The target is a nickel superoxide dismutase from Chloroflexota.

Target sequence: MFNPIAFLKPRAAHAHCDIPCGIYDPVVAKMAAQTVQKMVLRMQNLEAPQPGAPAGERQAFANTFSRYVTVKEEHAEKCKEELRILWADYAWPNTDANDIAAKFNAALKLAGQCKQTVSMDNAEALVAACDDIATAFWATKNVEYSDPNAAARYGT

Starting minibinder: DDDEDFRQFMNLANRIARSLFDYYNYKDGEDDDYDDASPEEKRAFLDEAMDFAYDYYYDDYFNQ

Predicted structure:
């Protein structure tokens, strides 16, 4: 079905704040993966109230846990979306397409697993998979990848 | 409509049930898979998760 509103929108402007078309950086996916990892950490550190605890304490745990689940799943999905954009839209010059596809398929599978689980192993593997993609991405630009602020961004 | 609201509620409840299962496995030092859990155990987690989902929707609705 044709959407005439989409037809009328300026195609040259991909972002409201004048972000140029064709700018790519794997860190966007990695930040979403780190948010998944942080929510897993927060859930694992959350203490369930004892049986028979006052209703207010049980309700507070339920609300906080549910919010952590929701944020984790939203960011696992955001990670997948950012990975799909990078895979589909960047040219990946001078690379083996099978090698690139393997990296993206591994990361997308891990993001899906992170959405369905509360697993630090899966979350750490997802972040590592994002680093593998970032290494390959920056190599196409003759840049040695590092993310020196990753630990500070993640926090404690 | 009421059918869509119920589907969204149950979708949230099911996601919370899986997460609660993993949470308690972590706290108990277990590595069980939710998909391999017995139907009785899945029902127990879903029942608790439905209470969580109700509280989440109620809180979100009234904290506009």
């Amino acid at each position: 079905m044709f959407n005439p509103i989409a037809f009328l929108k300026p195609r040259a402007a991909h972002a409201h704040c004048d972000i140029p078309c064709g700018i790519y950086d794997p860190v966007v996916a990695k930040m979403a993966a780190q948010t998944v990892q942080k929510m897993v950490l927060r859930m694992q550190n959350l203490e369930a109230p004892q049986p028979g605890a006052p209703a207010g304490e049980r309700q507070a745990f339920a609300n906080t846990f549910s919010r952590y689940v929701t944020v984790k799943e939203e960011h696992a999905e955001k990670c997948k979306e950012e990975l799909r954009i990078l895979w589909a839209d960047y040219a990946w010059p001078n690379t083996d397409a099978n090698d690139i596809a393997a990296k993206f398929n591994a990361a997308l599978k891990l993001a899906g697993q992170c959405k369905q689980t509360v697993s630090m192993d899966n979350a750490e593997a997802l972040v590592a998979a994002c680093d593998d993609i970032a290494t390959a991405f920056w190599a196409t630009k003759n840049v040695e990848y590092s993310d020196p602020n990753a630990a500070a961004r993640y926090g404690t | 409509d009421d059918d869509e609201d119920f589907r969204q509620f149950m979708n949230l409840a099911n996601r919370i049930a899986r997460s609660l299962f993993d949470y308690y496995n972590y706290k108990d030092g277990e590595d069980d898979d939710y998909d391999d859990a017995s139907p009785e155990e899945k029902r127990a987690f879903l029942d608790e998760a439905m209470d969580f989902a109700y509280d989440y929707y109620y809180d979100d609705y009234f904290n506009q």

All structures here are predictions, and every effect on binding is computed from them rather than measured.

## Step 1: positions 20 and 22

Which way does binding move with p.Leu20Trp and p.Asp22Leu? Sharply downward, by prediction. In the binder's first helix, Leu20 rests against target Phe65, while Asp22 lies against target Thr117 and Val118 and hydrogen-bonds to the Val118 backbone. The variant cannot be placed reliably, so blame cannot be divided. The starting design remains the current lead.

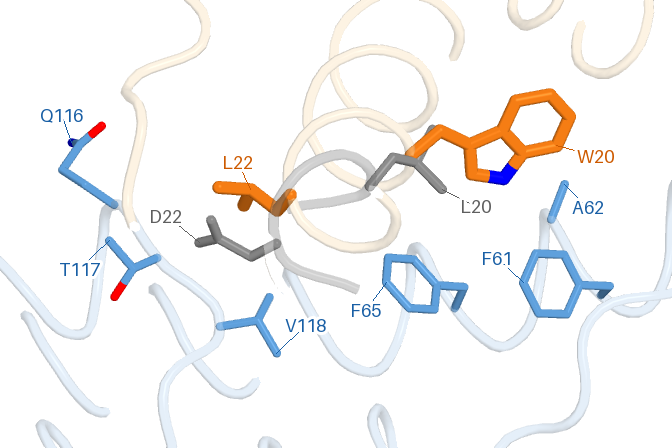
The p.Leu20Trp and p.Asp22Leu sites near target Phe65, Thr117 and Val118, with old side chains gray, new ones orange and target residues blue. The close-ups each come from a single predicted structure, whose polar contacts are dashed; the text follows the consensus of the predictions, so the two can differ.

## Step 2: position 19

What is the likely effect of p.Ser19Leu? A predicted loss in binding. In the first helix, binder Ser19 touches target Phe65, and leucine also reaches Val69, Gln116, Thr117 and Val118. Binder Arg15, however, stops nestling against target Glu73. Touching more of the target need not mean a better fit, and serine stays.

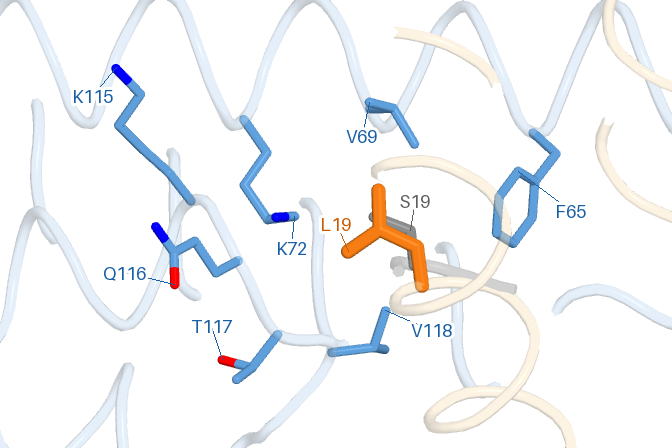
The p.Ser19Leu site among target Phe65, Val69, Gln116, Thr117 and Val118.

## Step 3: position 52

Does p.Phe52Tyr leave binding intact? No, it impairs modelled binding and is dropped. Either ring, on the binder's second helix, meets target Phe61, Ala62 and Phe65. With tyrosine, though, binder Asp22 loses touch with target Thr117, and binder Tyr56 with target Arg67. The added hydroxyl may sit awkwardly on this nonpolar patch and shift the binder.

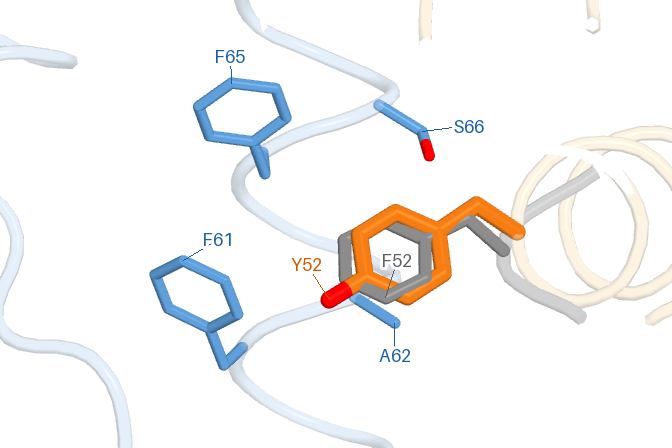
The p.Phe52Tyr site against target Phe61, Ala62 and Phe65.

## Step 4: position 20

How does p.Leu20Pro alter recognition of the target? Predicted recognition worsens greatly, so leucine stays. Where binder Leu20 meets target Phe65, the proline variant gives no trustworthy arrangement. Proline lacks the backbone NH that a helix needs, and probably distorts this one.

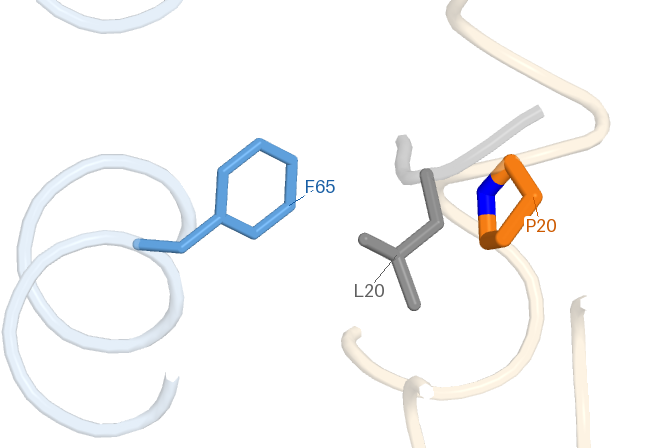
The p.Leu20Pro variant overlaid on the earlier design's pose, beside target Phe65.

## Step 5: position 24

Is binding better after p.Tyr24Trp, or not? It is predicted to be unchanged. Binder Tyr24, in the first helix, only grazes target Ala48, whereas tryptophan settles against it. This small extra contact with a target loop seems to count for little, and tyrosine stays.

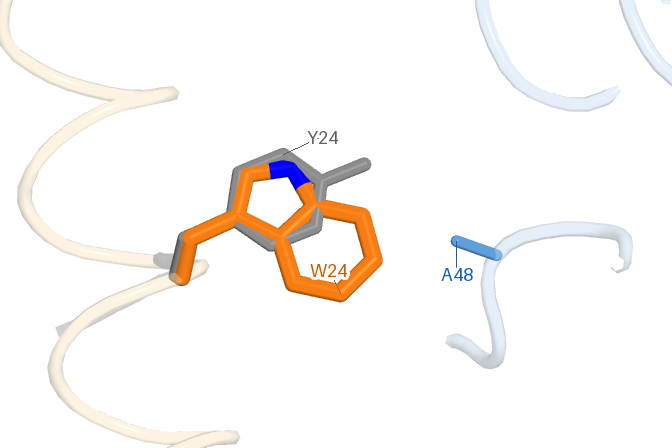
The p.Tyr24Trp site beside target Ala48.

## Step 6: positions 20 and 23

Will p.Leu20Phe and p.Tyr23Phe let the binder engage more strongly? No, much less strongly in the model, and both are dropped. Binder Phe20 still meets target Phe65. Binder Phe23 keeps the tyrosine's contacts with target Met43, Leu46, Ala48, Phe61 and Phe65, but without a hydroxyl it loses the hydrogen bonds to the Leu46 and Ala48 backbone. Binder Phe52 also parts from target Phe65, and binder Tyr56 from target Arg67. The missing bonds, extra bulk at position 20, or both could be responsible.

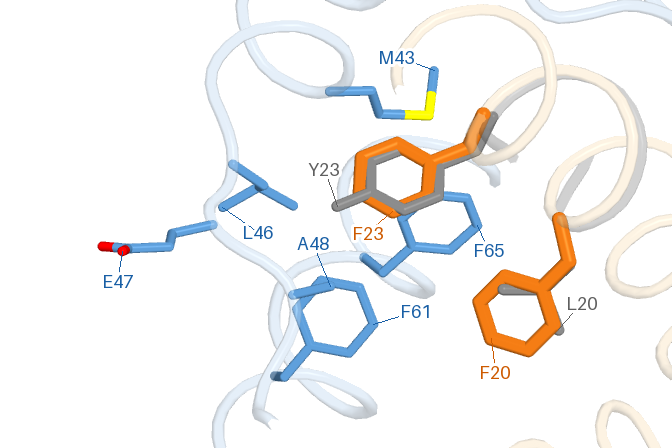
The p.Leu20Phe and p.Tyr23Phe sites with target Met43, Leu46, Ala48, Phe61 and Phe65.

## Step 7: positions 22 and 26

In which direction do p.Asp22Phe and p.Tyr26Arg take binding? Computed binding deteriorates severely, and neither is kept. They replace the binder aspartate that bonds to the target's Val118 backbone and the first-helix tyrosine that leans on target Gln44. No dependable complex emerges. Phenylalanine cannot supply that hydrogen bond, but the arginine may contribute too.

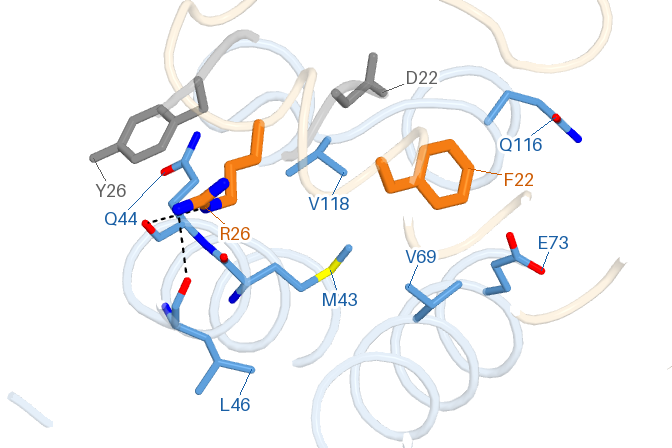
The p.Asp22Phe and p.Tyr26Arg sites near target Gln44, Gln116 and Val118.

## Step 8: position 20

What is p.Leu20Val likely to do? A large loss in binding is predicted, with no convincing placement on the target. Valine is shorter than leucine and less comfortable in a helix, so it may fail to support the contact with target Phe65. Being hydrophobic is apparently not enough here, and binder Leu20 stays.

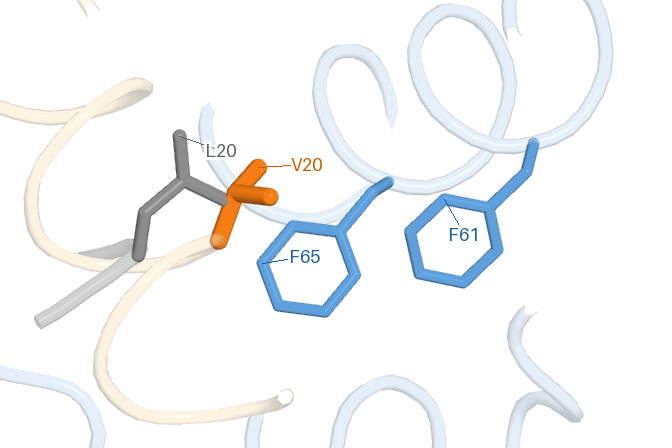
The p.Leu20Val site near target Phe61 and Phe65.

## Step 9: position 19

Does binding survive p.Ser19Asp? Yes, and it is predicted to improve. Binder Asp19 keeps serine's contact with target Phe65, adds Val69 and Val118, and forms a salt bridge with Lys72. Binder Ile16 also comes to rest on target Val69. Leucine reached similar surroundings without benefit, which suggests that the charge pairing matters. This variant becomes the current lead.

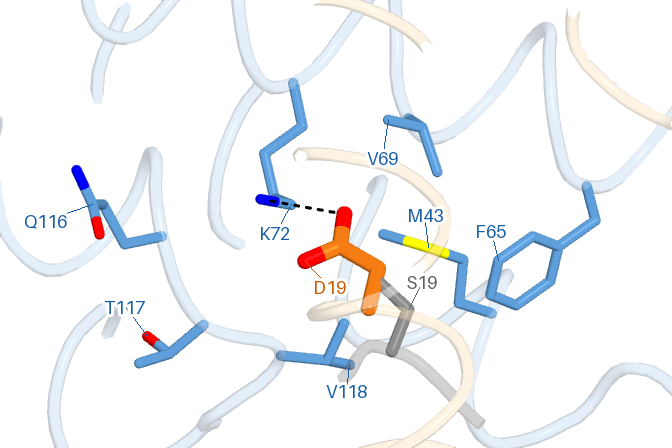
The p.Ser19Asp site with target Phe65, Val69, Lys72 and Val118.

## Step 10: positions 5 and 58

How do p.Asp5Glu and p.Tyr58Lys affect recognition? In the model it is essentially unchanged. Neither binder position holds a lasting contact with the target, before or after. Binder Tyr56 slips away from target Thr70 at no evident cost, and the current lead stands.

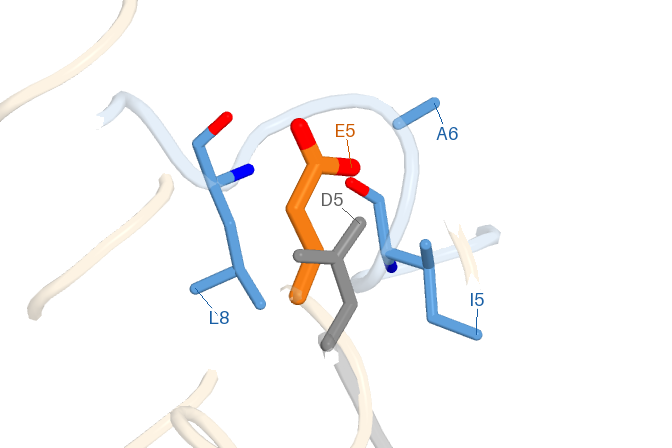
The p.Asp5Glu site with target Ile5, Ala6 and Leu8.

## Step 11: positions 19 and 32

Is binding better after p.Asp19Ser and p.Asp32Tyr? No, it is predicted to be far worse. Binder Ser19 retains only target Phe65, giving up Val69, Val118 and the Lys72 salt bridge. Position 32, in a binder loop, makes no stable target contact either way. Step 9 points to the loss of Asp19 as a cause, though the loop change may add to it. Both are dropped.

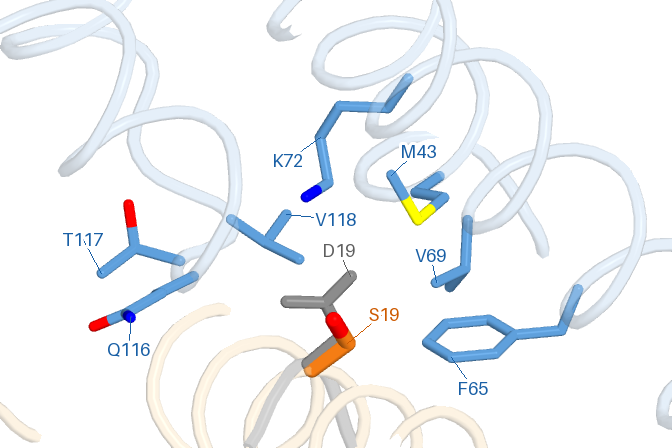
The p.Asp19Ser site with target Phe65, Val69, Lys72 and Val118.

## Step 12: positions 48 and 55

Will p.Glu48Met and p.Asp55Glu strengthen engagement? Yes, according to the prediction. Both lie in the binder's second helix, where position 48 has no consistent target contact before or after. Binder Asp55 merely brushes target Asn63, while the longer glutamate lies against target Gln59 and Ala62. Binder Ile16 also gains target Phe65. Added reach is a plausible explanation, but neither substitution is tested alone. Both enter the current lead.

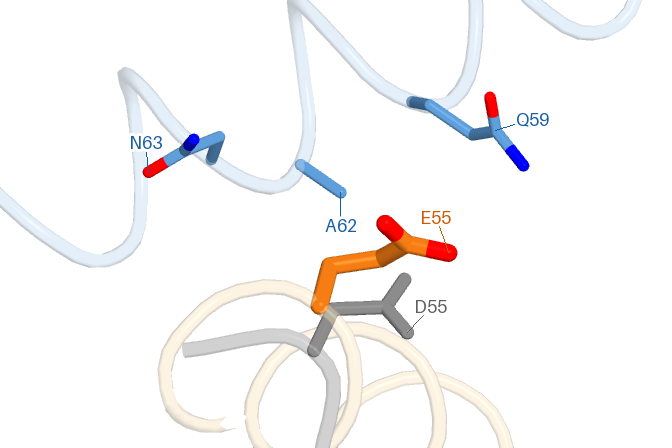
The p.Asp55Glu site near target Gln59, Ala62 and Asn63.

## Step 13: positions 8 and 39

Which way do p.Gln8Lys and p.Pro39Ala shift binding? Neither way appreciably, as computed. These binder positions, the latter in the second helix, form no persistent target contact with old or new side chains. The current lead is retained.

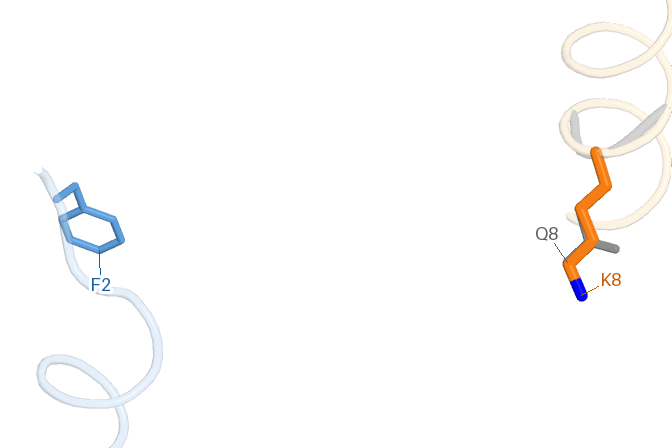
The p.Gln8Lys site with target Phe2.

## Step 14: positions 5 and 19

What is the likely result of p.Asp5Met and p.Asp19Ile? A steep predicted loss, so neither is kept. Binder position 5 still has no settled target contact. Binder Ile19 keeps target Phe65, Val69 and Val118 and adds Gln116, but cannot pair with Lys72. Binder Ile16 leaves target Phe65, and binder Arg15 loosens against target Glu73 while moving away from Lys115. The missing salt bridge fits the other results at position 19, although the methionine's share is unknown.

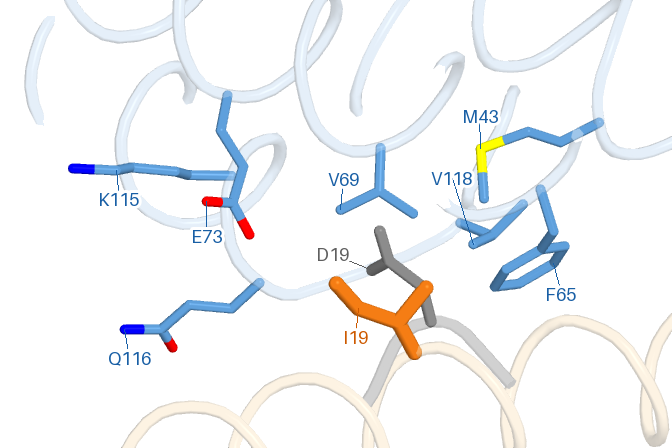
The p.Asp19Ile site among target Phe65, Val69, Gln116 and Val118.

## Step 15: position 59

Does p.Asp59Asn leave binding intact? Yes, modelled binding is essentially untouched. In the second helix, binder Asp59 hydrogen-bonds to target Asn63, whereas asparagine simply rests against it. Binder Tyr23 loses its side-chain contact with target Ala48, and binder Arg15 moves away from the like-charged target Lys115. The Asn63 bond appears dispensable, but with no gain, aspartate stays.

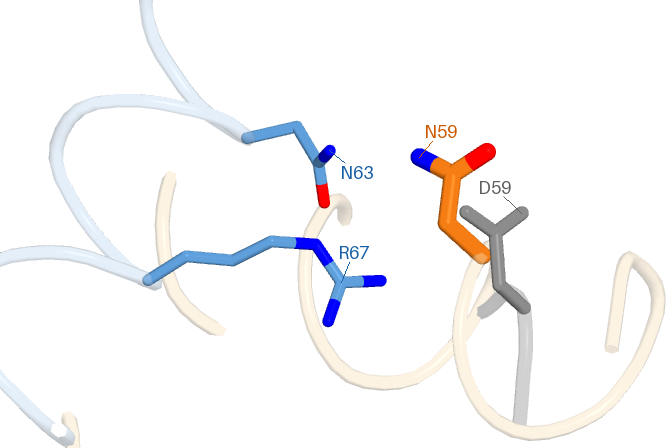
The p.Asp59Asn site near target Asn63 and Arg67.

## Step 16: positions 15 and 34

How do p.Arg15Ala and p.Tyr34Phe alter recognition? It is predicted to stay much the same. Binder Arg15, in the first helix, touches target Val69 and forms a salt bridge with Glu73, but sits near the positive Lys115. Alanine only touches Glu73, so lost attraction and relieved repulsion may cancel. Binder loop position 34 makes no regular target contact either way. Neither substitution is adopted.

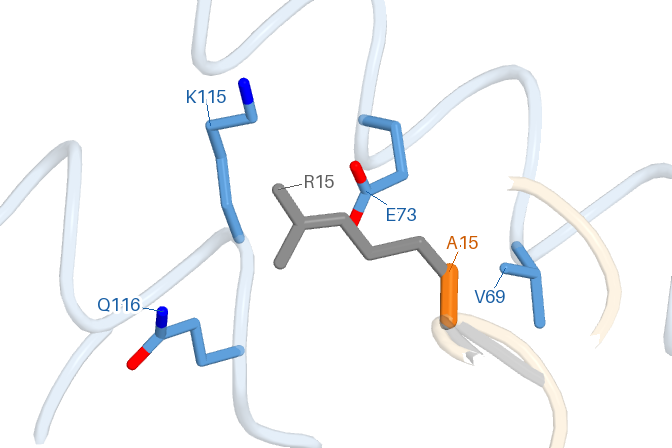
The p.Arg15Ala site with target Val69, Glu73 and Lys115.

## Step 17: position 61

Is binding better after p.Tyr61Lys, or not? No better and no worse, by prediction. Neither side chain, late in the binder's second helix, holds on to the target, which probably explains the indifference. Tyrosine stays.

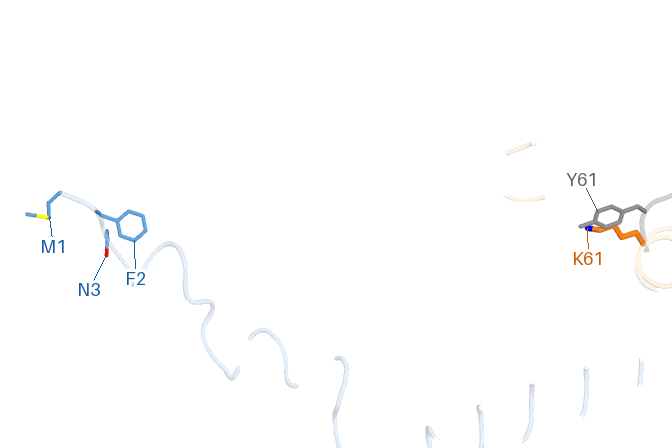
The p.Tyr61Lys site with target Met1, Phe2 and Asn3.

## What the target wants

The best design carries p.Ser19Asp, p.Glu48Met and p.Asp55Glu. It is predicted to bind far better than the start, through a confidently modelled interface.

Final sequence: DDDEDFRQFMNLANRIARDLFDYYNYKDGEDDDYDDASPEEKRAFLDMAMDFAYEYYYDDYFNQ

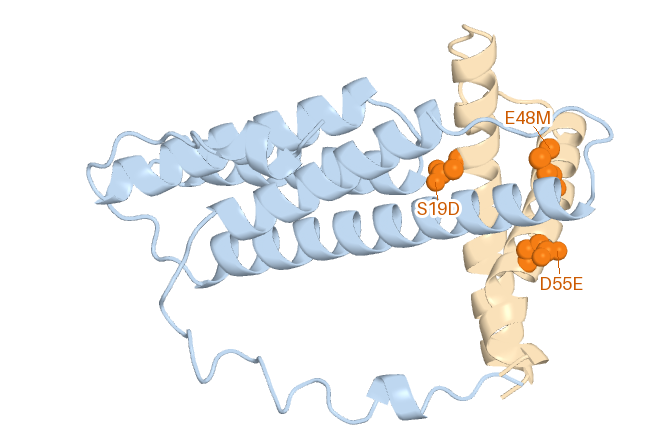
The final complex, with the target pale blue, the binder pale orange and side chains that differ from the start as orange spheres.

The predictions favor a nonpolar core around target Phe65, built from binder Ile16, Leu20, Tyr23 and Phe52. Shape seems to matter: every variant replacing Leu20 fares far worse, and position 52 prefers phenylalanine to tyrosine.

Around that core, they favor well-placed polar groups. The clearest is binder Asp19, paired with target Lys72. Binder Asp22, Tyr23 and Lys27 hydrogen-bond to the target's backbone and look worth preserving, although the first two are only changed alongside other positions and Lys27 is untested. On the second helix, binder Glu55 is favored together with Met48, while Tyr56 lies along target Ser66, Arg67 and Thr70.

The models give little reward for the changes tried at binder positions 15, 24 and 59, or for those made only away from the interface. They argue against proline in the first helix, resizing Leu20, and trading the aspartate at position 19, or probably 22, for a hydrophobic side chain.